Scientist: What surface does this minibinder cover on cyclic pyranopterin monophosphate synthase from Aphanomyces invadans?

The target sequence is MALPPVLRLRQLGRAAIPRRAKHGLTHVNPENQPNMVDVTEKAITERSAVARSIVRFPAGVLDSLRHDAELMSKKGPVLTTAILAGVMGAKKTSDLIPFCHPLALNDCKVTLHVQDDDSTVHIQCAVKCTGRTGVEMEALTGASIAALCVYDMCKALSHDLIIEETRLLSKTGGKAPFLHRDT

The 66-residue starting binder is MPKYEAILTVIIDGQIHTNTQTIEADNEQAIRDMFKDLMKKFKGKMPGSDITYELTVRKLTEEEQQ

This is the structural model for those sequences.
Amino acid sequence: MALPPVLRLRQLGRAAIPRRAKHGLTHVNPENQPNMVDVTEKAITERSAVARSIVRFPAGVLDSLRHDAELMSKKGPVLTTAILAGVMGAKKTSDLIPFCHPLALNDCKVTLHVQDDDSTVHIQCAVKCTGRTGVEMEALTGASIAALCVYDMCKALSHDLIIEETRLLSKTGGKAPFLHRDT
Amino acid sequence: MPKYEAILTVIIDGQIHTNTQTIEADNEQAIRDMFKDLMKKFKGKMPGSDITYELTVRKLTEEEQQ
């Protein structure tokens, strides 16, 4: 029932105006022509993605592990081990996610930040490649596996750790870039 | 217990990953043994990858610990 198009007069100006062409014309442009889109999707470009995961600790547990800039468990350094696990997860994504193909990653950076005021560990996984496919799944997998590593290394103290969210923060280099906005 | 700055640089298939941490330990060798064990386990889980690492450990002065 919609009707906007009724305003077909879309063109109106058509008339008296100059001109032009329509100005555009259809001019209307080229930004989205099918052929251009197809070529862009198959282009080799630099592609990047960033994902985040957040791990919440129950009261007191984070403090008992805190050791200056690291969290030390009986299994060893939590943050350092989770960084390695996240890198491994990103590089093994195609072994785990059936529709992901192997990619040679140009860069994979996993960082973890302890937020003492709300007892969370914030994890980011940033991935870059040069190729025809995006790397958002590699970033998501890296963040997820780092979060699971944090859980595994701390679970002797509590099973009430919660991986609260894993989400994509950004991606670039493909047809449809993405940037998550805080609400 | 003394505090140390540990810088772990891991090269995985030509990509460099660096991590810097402050760690309390009885001595420098305890830190080196801990990272050696971690890296042995990590390499064992990625047999198709070329992995090397370098560890730099420096004891912090009392001034640096404040």
């Amino acid at each position: 029932m919609a009707l906007p198009p009724v305003l077909r007069l879309r063109q109106l100006g058509r008339a008296a105006i100059p001109r032009r062409a329509k100005h555009g014309l259809t001019h209307v442009n080229p930004e989205n022509q099918p052929n251009m889109v197809d070529v862009t999707e198959k282009a080799i470009t630099e592609r990047s993605a960033v994902a985040r995961s957040i791990v919440r600790f129950p009261a007191g547990v984070l403090d008992s592990l805190r050791h200056d800039a690291e969290l030390m468990s009986k299994k060893g350094p939590v943050l350092t081990t989770a960084i390695l696990a996240g890198v491994m997860g990103a590089k093994k994504t195609s072994d785990l996610i059936p529709f992901c193909h192997p990619l040679a990653l140009n860069d994979c950076k996993v960082t973890l930040h302890v937020q003492d005021d709300d007892s969370t560990v914030h994890i980011q996984c940033a991935v870059k490649c040069t190729g025809r496919t995006g790397v958002e799944m590699e970033a998501l997998t890296g963040a997820s596996i780092a979060a699971l590593c944090v859980y595994d290394m701390c679970k002797a103290l509590s099973h009430d750790l919660i991986i609260e969210e894993t989400r994509l923060l950004s991606k670039t280099g493909g047809k449809a870039p993405f940037l998550h906005r805080d609400t | 217990m003394p505090k140390y700055e540990a810088i772990l640089t891991v090269i995985i298939d030509g990509q460099i990953h660096t991590n810097t941490q402050t760690i309390e330990a009885d001595n420098e060798q305890a830190i080196r043994d801990m990272f050696k064990d971690l890296m042995k386990k990590f390499k064992g889980k990625m047999p198709g990858s070329d992995i090397t690492y370098e560890l730099t450990v420096r004891k912090l002065t009392e001034e640096e610990q404040q």

Colleague: It covers a largely hydrophobic target helix, T80 to K92, flanked by loop residues between H67 and P77 and by L105 to C108, which run into a strand. The structures and binding effects discussed here are all predicted rather than measured. Each step is compared with the incumbent, the best design so far.

Scientist: On the binder's second strand, T22 rests against target D68, and E24 lies near that same acid. Would you expect T22V with E24A to help engagement?

Colleague: Yes, it should help, and both are carried forward. V22 keeps the D68 contact and adds a backbone hydrogen bond with target A69, while A24 grazes target H67. Relieved charge repulsion and valine's preference for strands could both contribute.

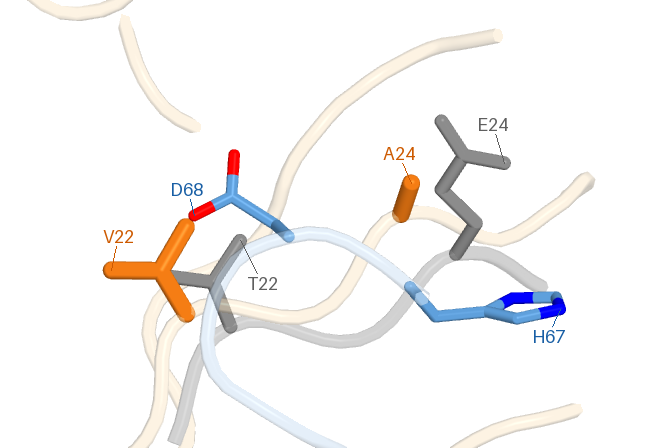
T22V and E24A beside target H67 and D68, with old side chains gray, new ones orange and target residues blue. In every panel, a dashed line is a polar contact in that particular model; the description keeps to bonds found in a majority of the models.

Scientist: On that strand, Q15 hydrogen-bonds to the backbone of target N106, and Q21 skims target A69, E70, L79 and T80. Would ordering Q15V with Q21I give me a better binder?

Colleague: No, a worse one is predicted. I21 meets target T80, but V15 makes little contact, and binder N19 and V22 lose their hydrogen bonds. Removing polar groups may be the cost, though neither substitution is isolated.

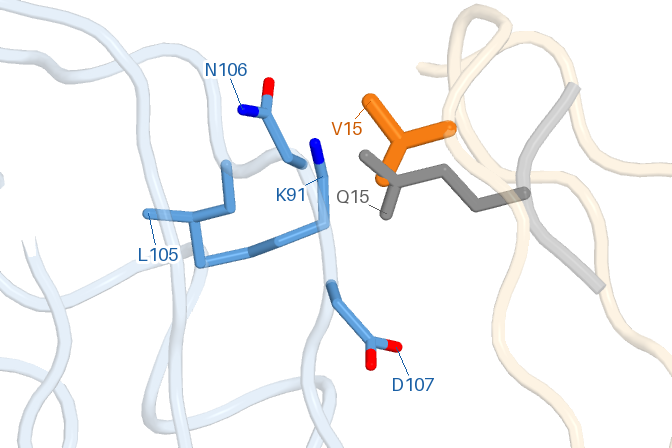
Q15V with target K91, L105, N106 and D107.

Scientist: L38, on the binder's helix, sits against target T81 and L84. Does the L38F variant hold on more tightly?

Colleague: Seemingly not; its predicted grip loosens greatly. No reliable bound structure emerges, so crowding by the larger ring is only a guess.

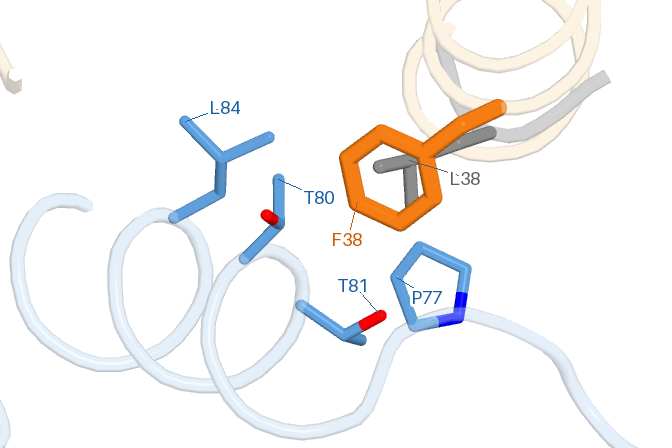
L38F with target P77, T80, T81 and L84.

Scientist: N19, on the binder's second strand, hydrogen-bonds to target T80 and touches I83. Does N19H impair binding?

Colleague: No, predicted binding is left intact, but without a gain N19 stays. Histidine keeps both interactions, which probably explains the tie.

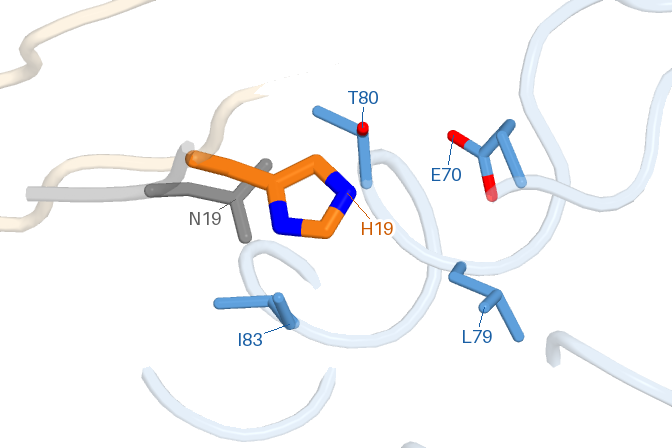
N19H with target E70, L79, T80 and I83.

Scientist: Binder helix residue M34 leans on target M72 and P77. Is M34F worse than the incumbent?

Colleague: Yes, it is predicted to be far worse. Its placement is uncertain; perhaps a rigid ring cannot fit against this loop as flexible methionine does.

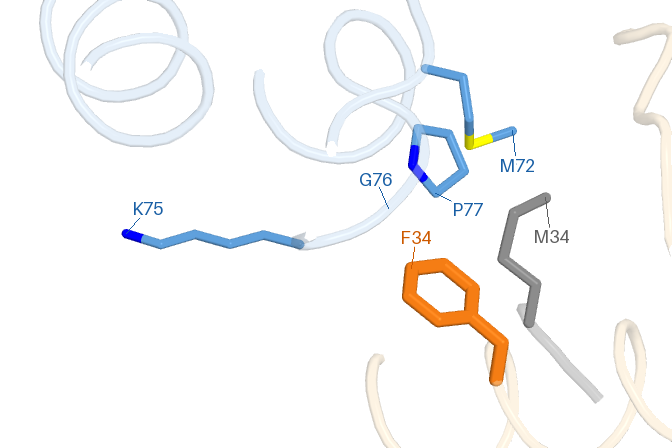
M34F with target M72, K75, G76 and P77.

Scientist: Further along the binder's helix, F42 contacts target L84. What's the likely effect of F42M?

Colleague: Likely a large loss in binding. Methionine reaches target L84 and M88, but binder H17, V22 and K45 each lose an interaction. The ring may help seat the whole binder.

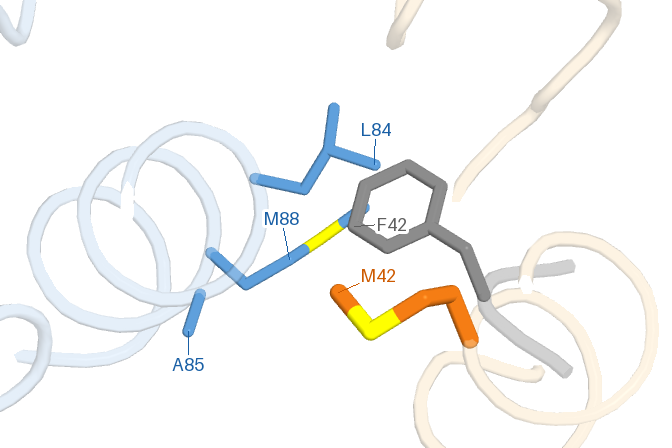
F42M with target L84, A85 and M88.

Scientist: I12, on the binder's first strand, lies against target K91. Would you expect I12T to help?

Colleague: No, it should hinder engagement. Threonine still touches K91, while binder H17 shifts its contacts. A smaller, more polar side chain may suit lysine's hydrocarbon stem less well.

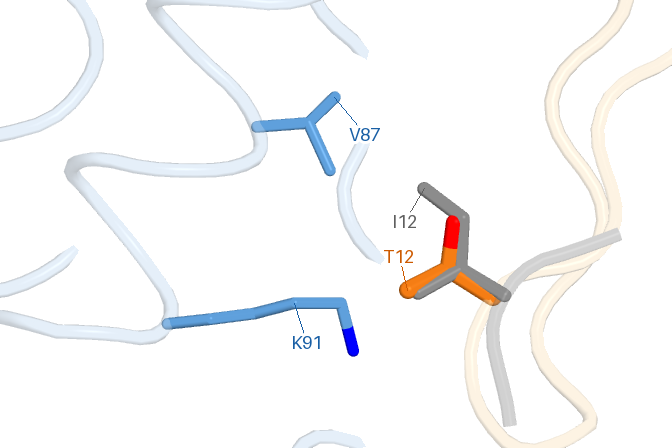
I12T with target V87 and K91.

Scientist: Returning to binder L38, against target T81 and L84, would ordering L38Q give me a better binder?

Colleague: No, a much worse one is expected, with no dependable pose. Together with L38F, this suggests the site needs both leucine's shape and its nonpolar character.

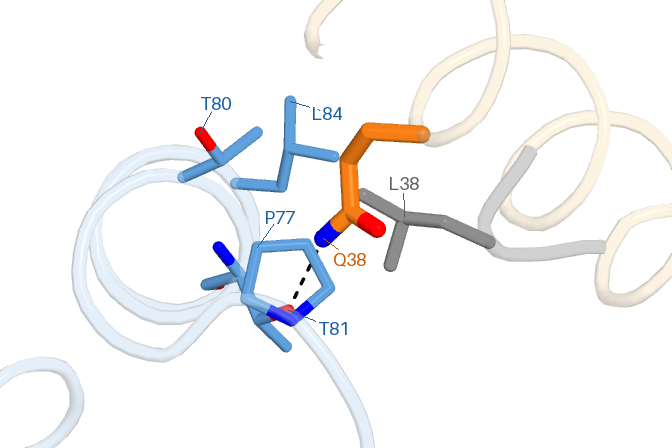
L38Q with target P77, T80, T81 and L84.

Scientist: Binder N19 still bonds to target T80 and touches I83. Does the N19K variant hold on more tightly?

Colleague: Seemingly yes, by a large predicted margin, and it becomes the incumbent. Lysine keeps I83 and hydrogen-bonds to the backbone of target A69. Binder V10 and I23 gain contacts with target L84 and M72, though others go, including binder K3's salt bridge to target D68. Lysine's reach may allow a better overall fit than asparagine or histidine does.

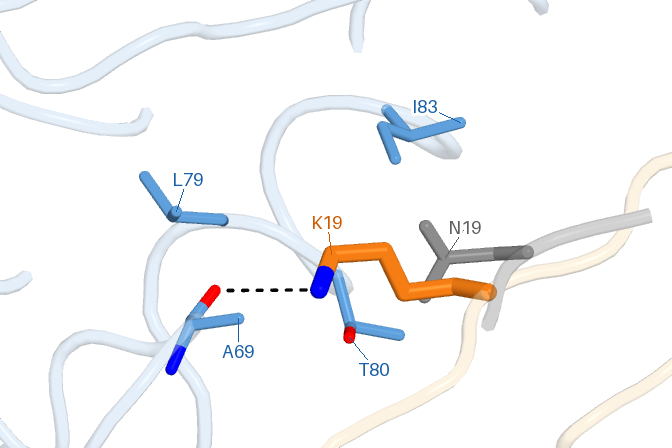
N19K with target A69, L79, T80 and I83.

Scientist: F35, on the binder's helix, rests on target P77. Does F35L impair binding?

Colleague: Yes, modelled binding is severely impaired. Leucine only brushes target P77 and T80, and binder K19 loses its hydrogen bond. Aromatic rings sit well against proline, and leucine probably underfills the space.

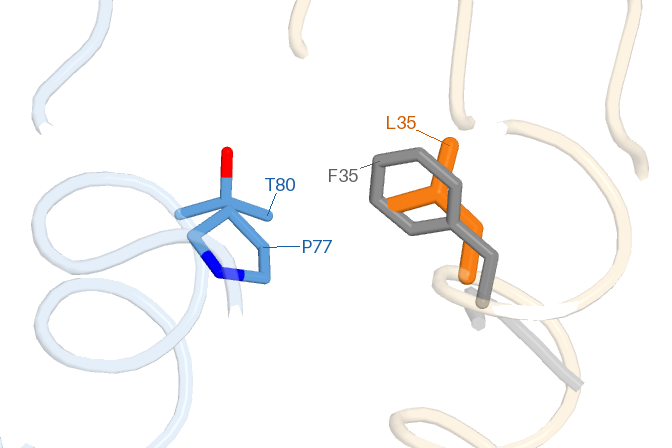
F35L with target P77 and T80.

Scientist: Binder I12 now touches target V87 and K91, while binder Q21 contacts target E70 and hydrogen-bonds to T80. Is I12G with Q21K worse than the incumbent?

Colleague: Yes, far worse in the prediction, with no trustworthy pose. Glycine may weaken the strand, or lysine may fit poorly; their effects cannot be separated.

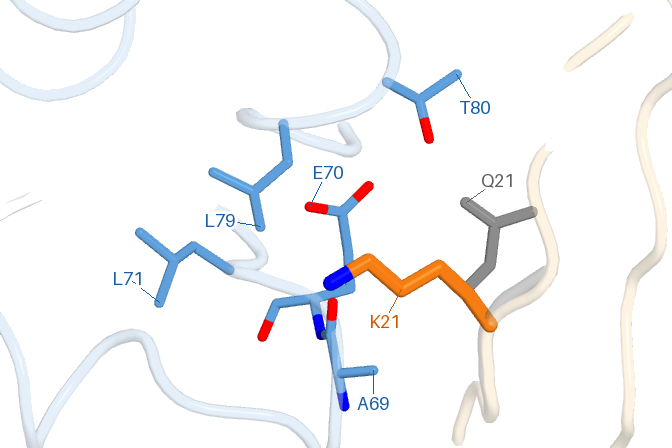
Q21K, laid onto the earlier design's pose, with target A69, E70, L71, L79 and T80.

Scientist: Binder Q15 hydrogen-bonds to the backbone of target L105 and N106 and touches D107. What's the likely effect of Q15K?

Colleague: Likely a loss in binding. Of the two bonds, lysine keeps only the one to N106. Glutamine can both donate and accept hydrogen bonds, whereas lysine only donates, which may explain it.

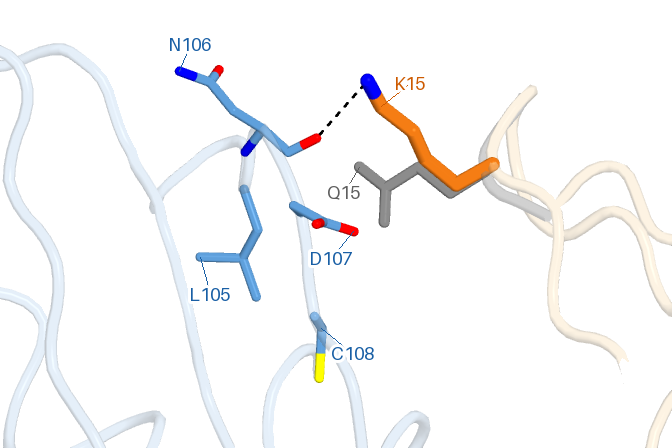
Q15K with target L105, N106, D107 and C108.

Scientist: Binder loop residue D13 forms a salt bridge with target K91, and binder F42 covers target L84 and M88. Would you expect D13E with F42M to help?

Colleague: No, it should hinder engagement greatly. M42 keeps both partners, but E13 finds no lasting contact. F42M was damaging alone earlier, so the lost salt bridge's share is unclear.

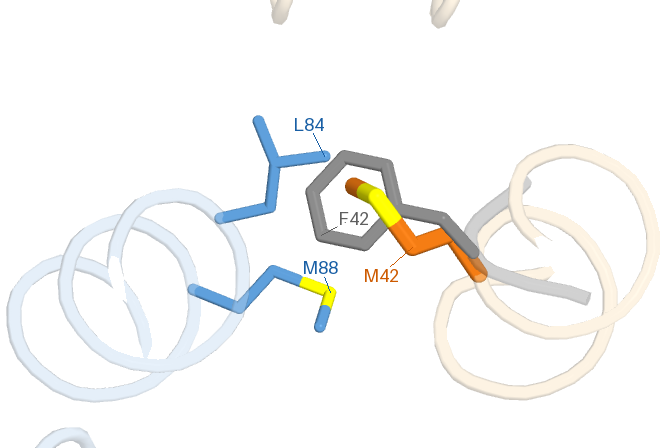
F42M with target L84 and M88.

Scientist: Binder D13 pairs with target K91, and binder K19 reaches target A69 and I83. Would ordering D13L with K19M give me a better binder?

Colleague: No, a far worse one is predicted. L13 still touches K91 and M19 touches I83, but the salt bridge and the A69 hydrogen bond vanish. Nonpolar contact apparently cannot replace charge at one or both positions.

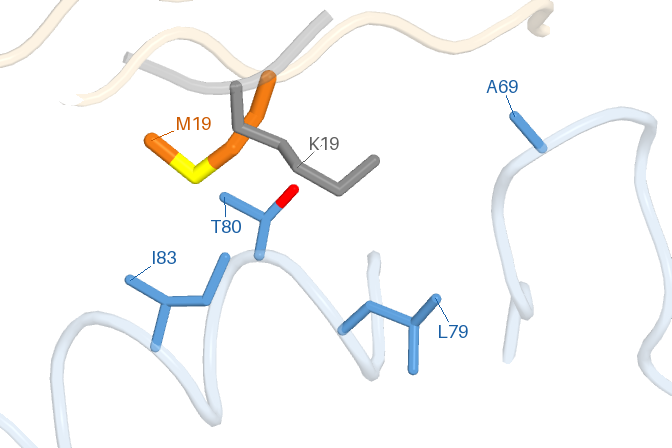
K19M with target A69, L79, T80 and I83.

Scientist: Given binder Q15's bonds to the backbone of target L105 and N106, does Q15R hold on more tightly?

Colleague: Seemingly not; its computed grip loosens sharply. Arginine, another donor, keeps N106 and loses L105 just as lysine does, supporting a preference for glutamine's amide.

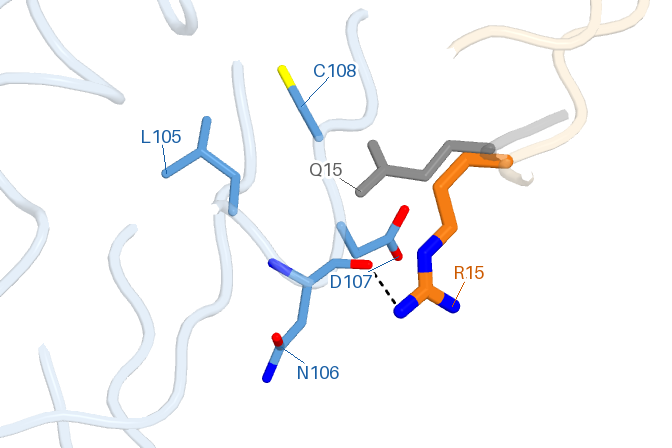
Q15R with target L105, N106, D107 and C108.

Scientist: Binder M34 still leans on target M72 and P77. Does M34S impair binding?

Colleague: No, it improves predicted binding and is carried forward. Serine only skims target M72, G76 and P77. Binder M1 meets target H67 and binder K3 regains its salt bridge, although K19 loses its bond to target A69. Less bulk may let the binder settle against the loop, consistent with M34F.

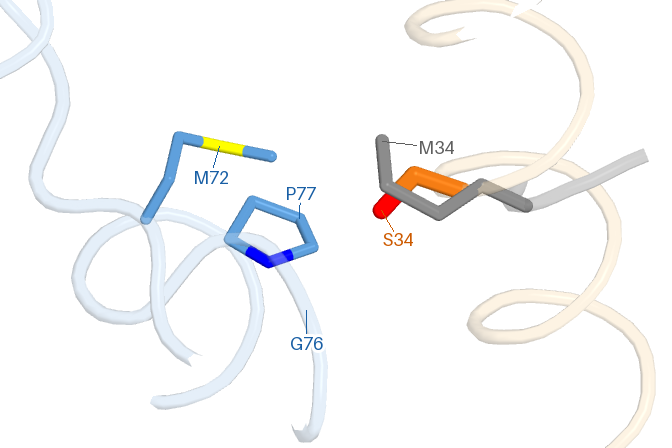
M34S with target M72, G76 and P77.

Scientist: Binder V22 touches target D68 and pairs with A69's backbone, while binder S34 skims the loop. Is V22K with S34E worse than the incumbent?

Colleague: Yes, it is expected to be much worse. No convincing pose is available to explain it or to single out either substitution.

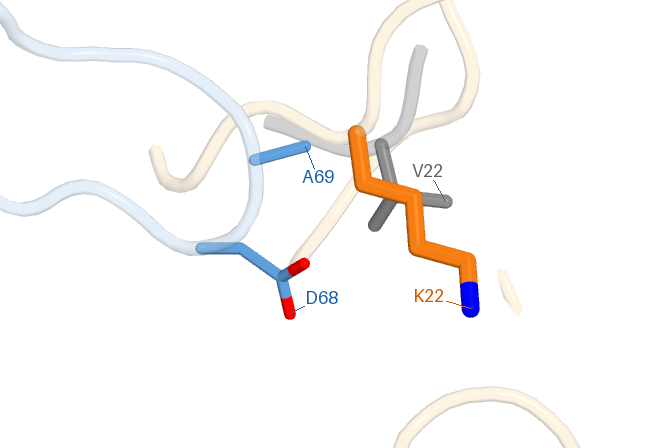
V22K, laid onto the earlier design's pose, with target D68 and A69.

Scientist: I23, on the binder's second strand, contacts target E70, and binder S34 grazes target M72, G76 and P77. What's the likely effect of I23N with S34A?

Colleague: Likely a loss in binding. The binder sits differently, and neither new residue keeps steady contact with the target. Losing isoleucine may unsettle the strand, but S34A could contribute too.

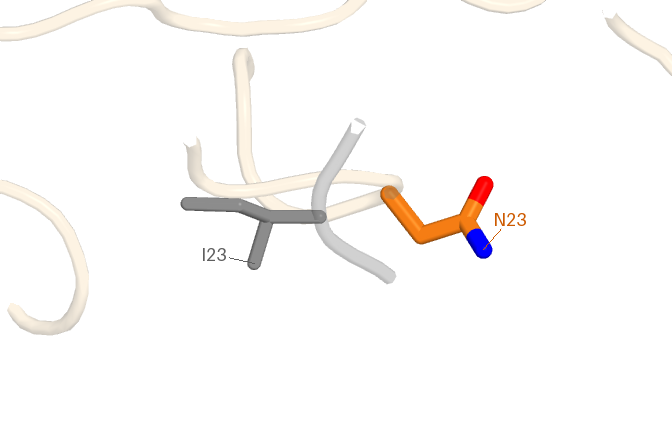
I23N, with the old binder laid onto the new pose and no target residue near enough to draw.

Scientist: Which design comes out best overall?

Colleague: The one carrying N19K, T22V, E24A and M34S. It is predicted to bind far better than the start, and its interface is modelled with confidence.

Its sequence is MPKYEAILTVIIDGQIHTKTQVIAADNEQAIRDSFKDLMKKFKGKMPGSDITYELTVRKLTEEEQQ

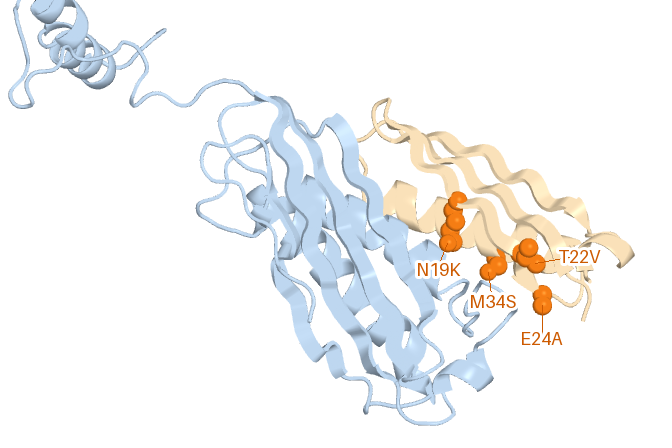
The whole final complex, with the target pale blue, the binder pale orange and side chains that differ from the start as orange spheres.

Scientist: So what does this target want from a binder?

Colleague: The predictions favor a closely fitted hydrophobic face, with binder F35 on target P77 and T80, L38 on target T81 and L84, and F42 on target L84 and M88. Beside it, they prefer a small serine at binder position 34.

Along the binder's second strand, they favor glutamine at 15 for the backbone of target L105 and N106, lysine at 19 against target T80 and I83, and the uncharged pair V22 and A24 by the loop around target D68. Binder I12 and D13 offer target K91 a nonpolar neighbor and an opposite charge. Binder H17 and Q21 add hydrogen bonds, though no step isolates their value.

The predictions argue against replacing the aromatic rings at binder positions 35 and 42, adding rings at 34 or 38, making 12 or 38 polar, and putting a positive charge at 15.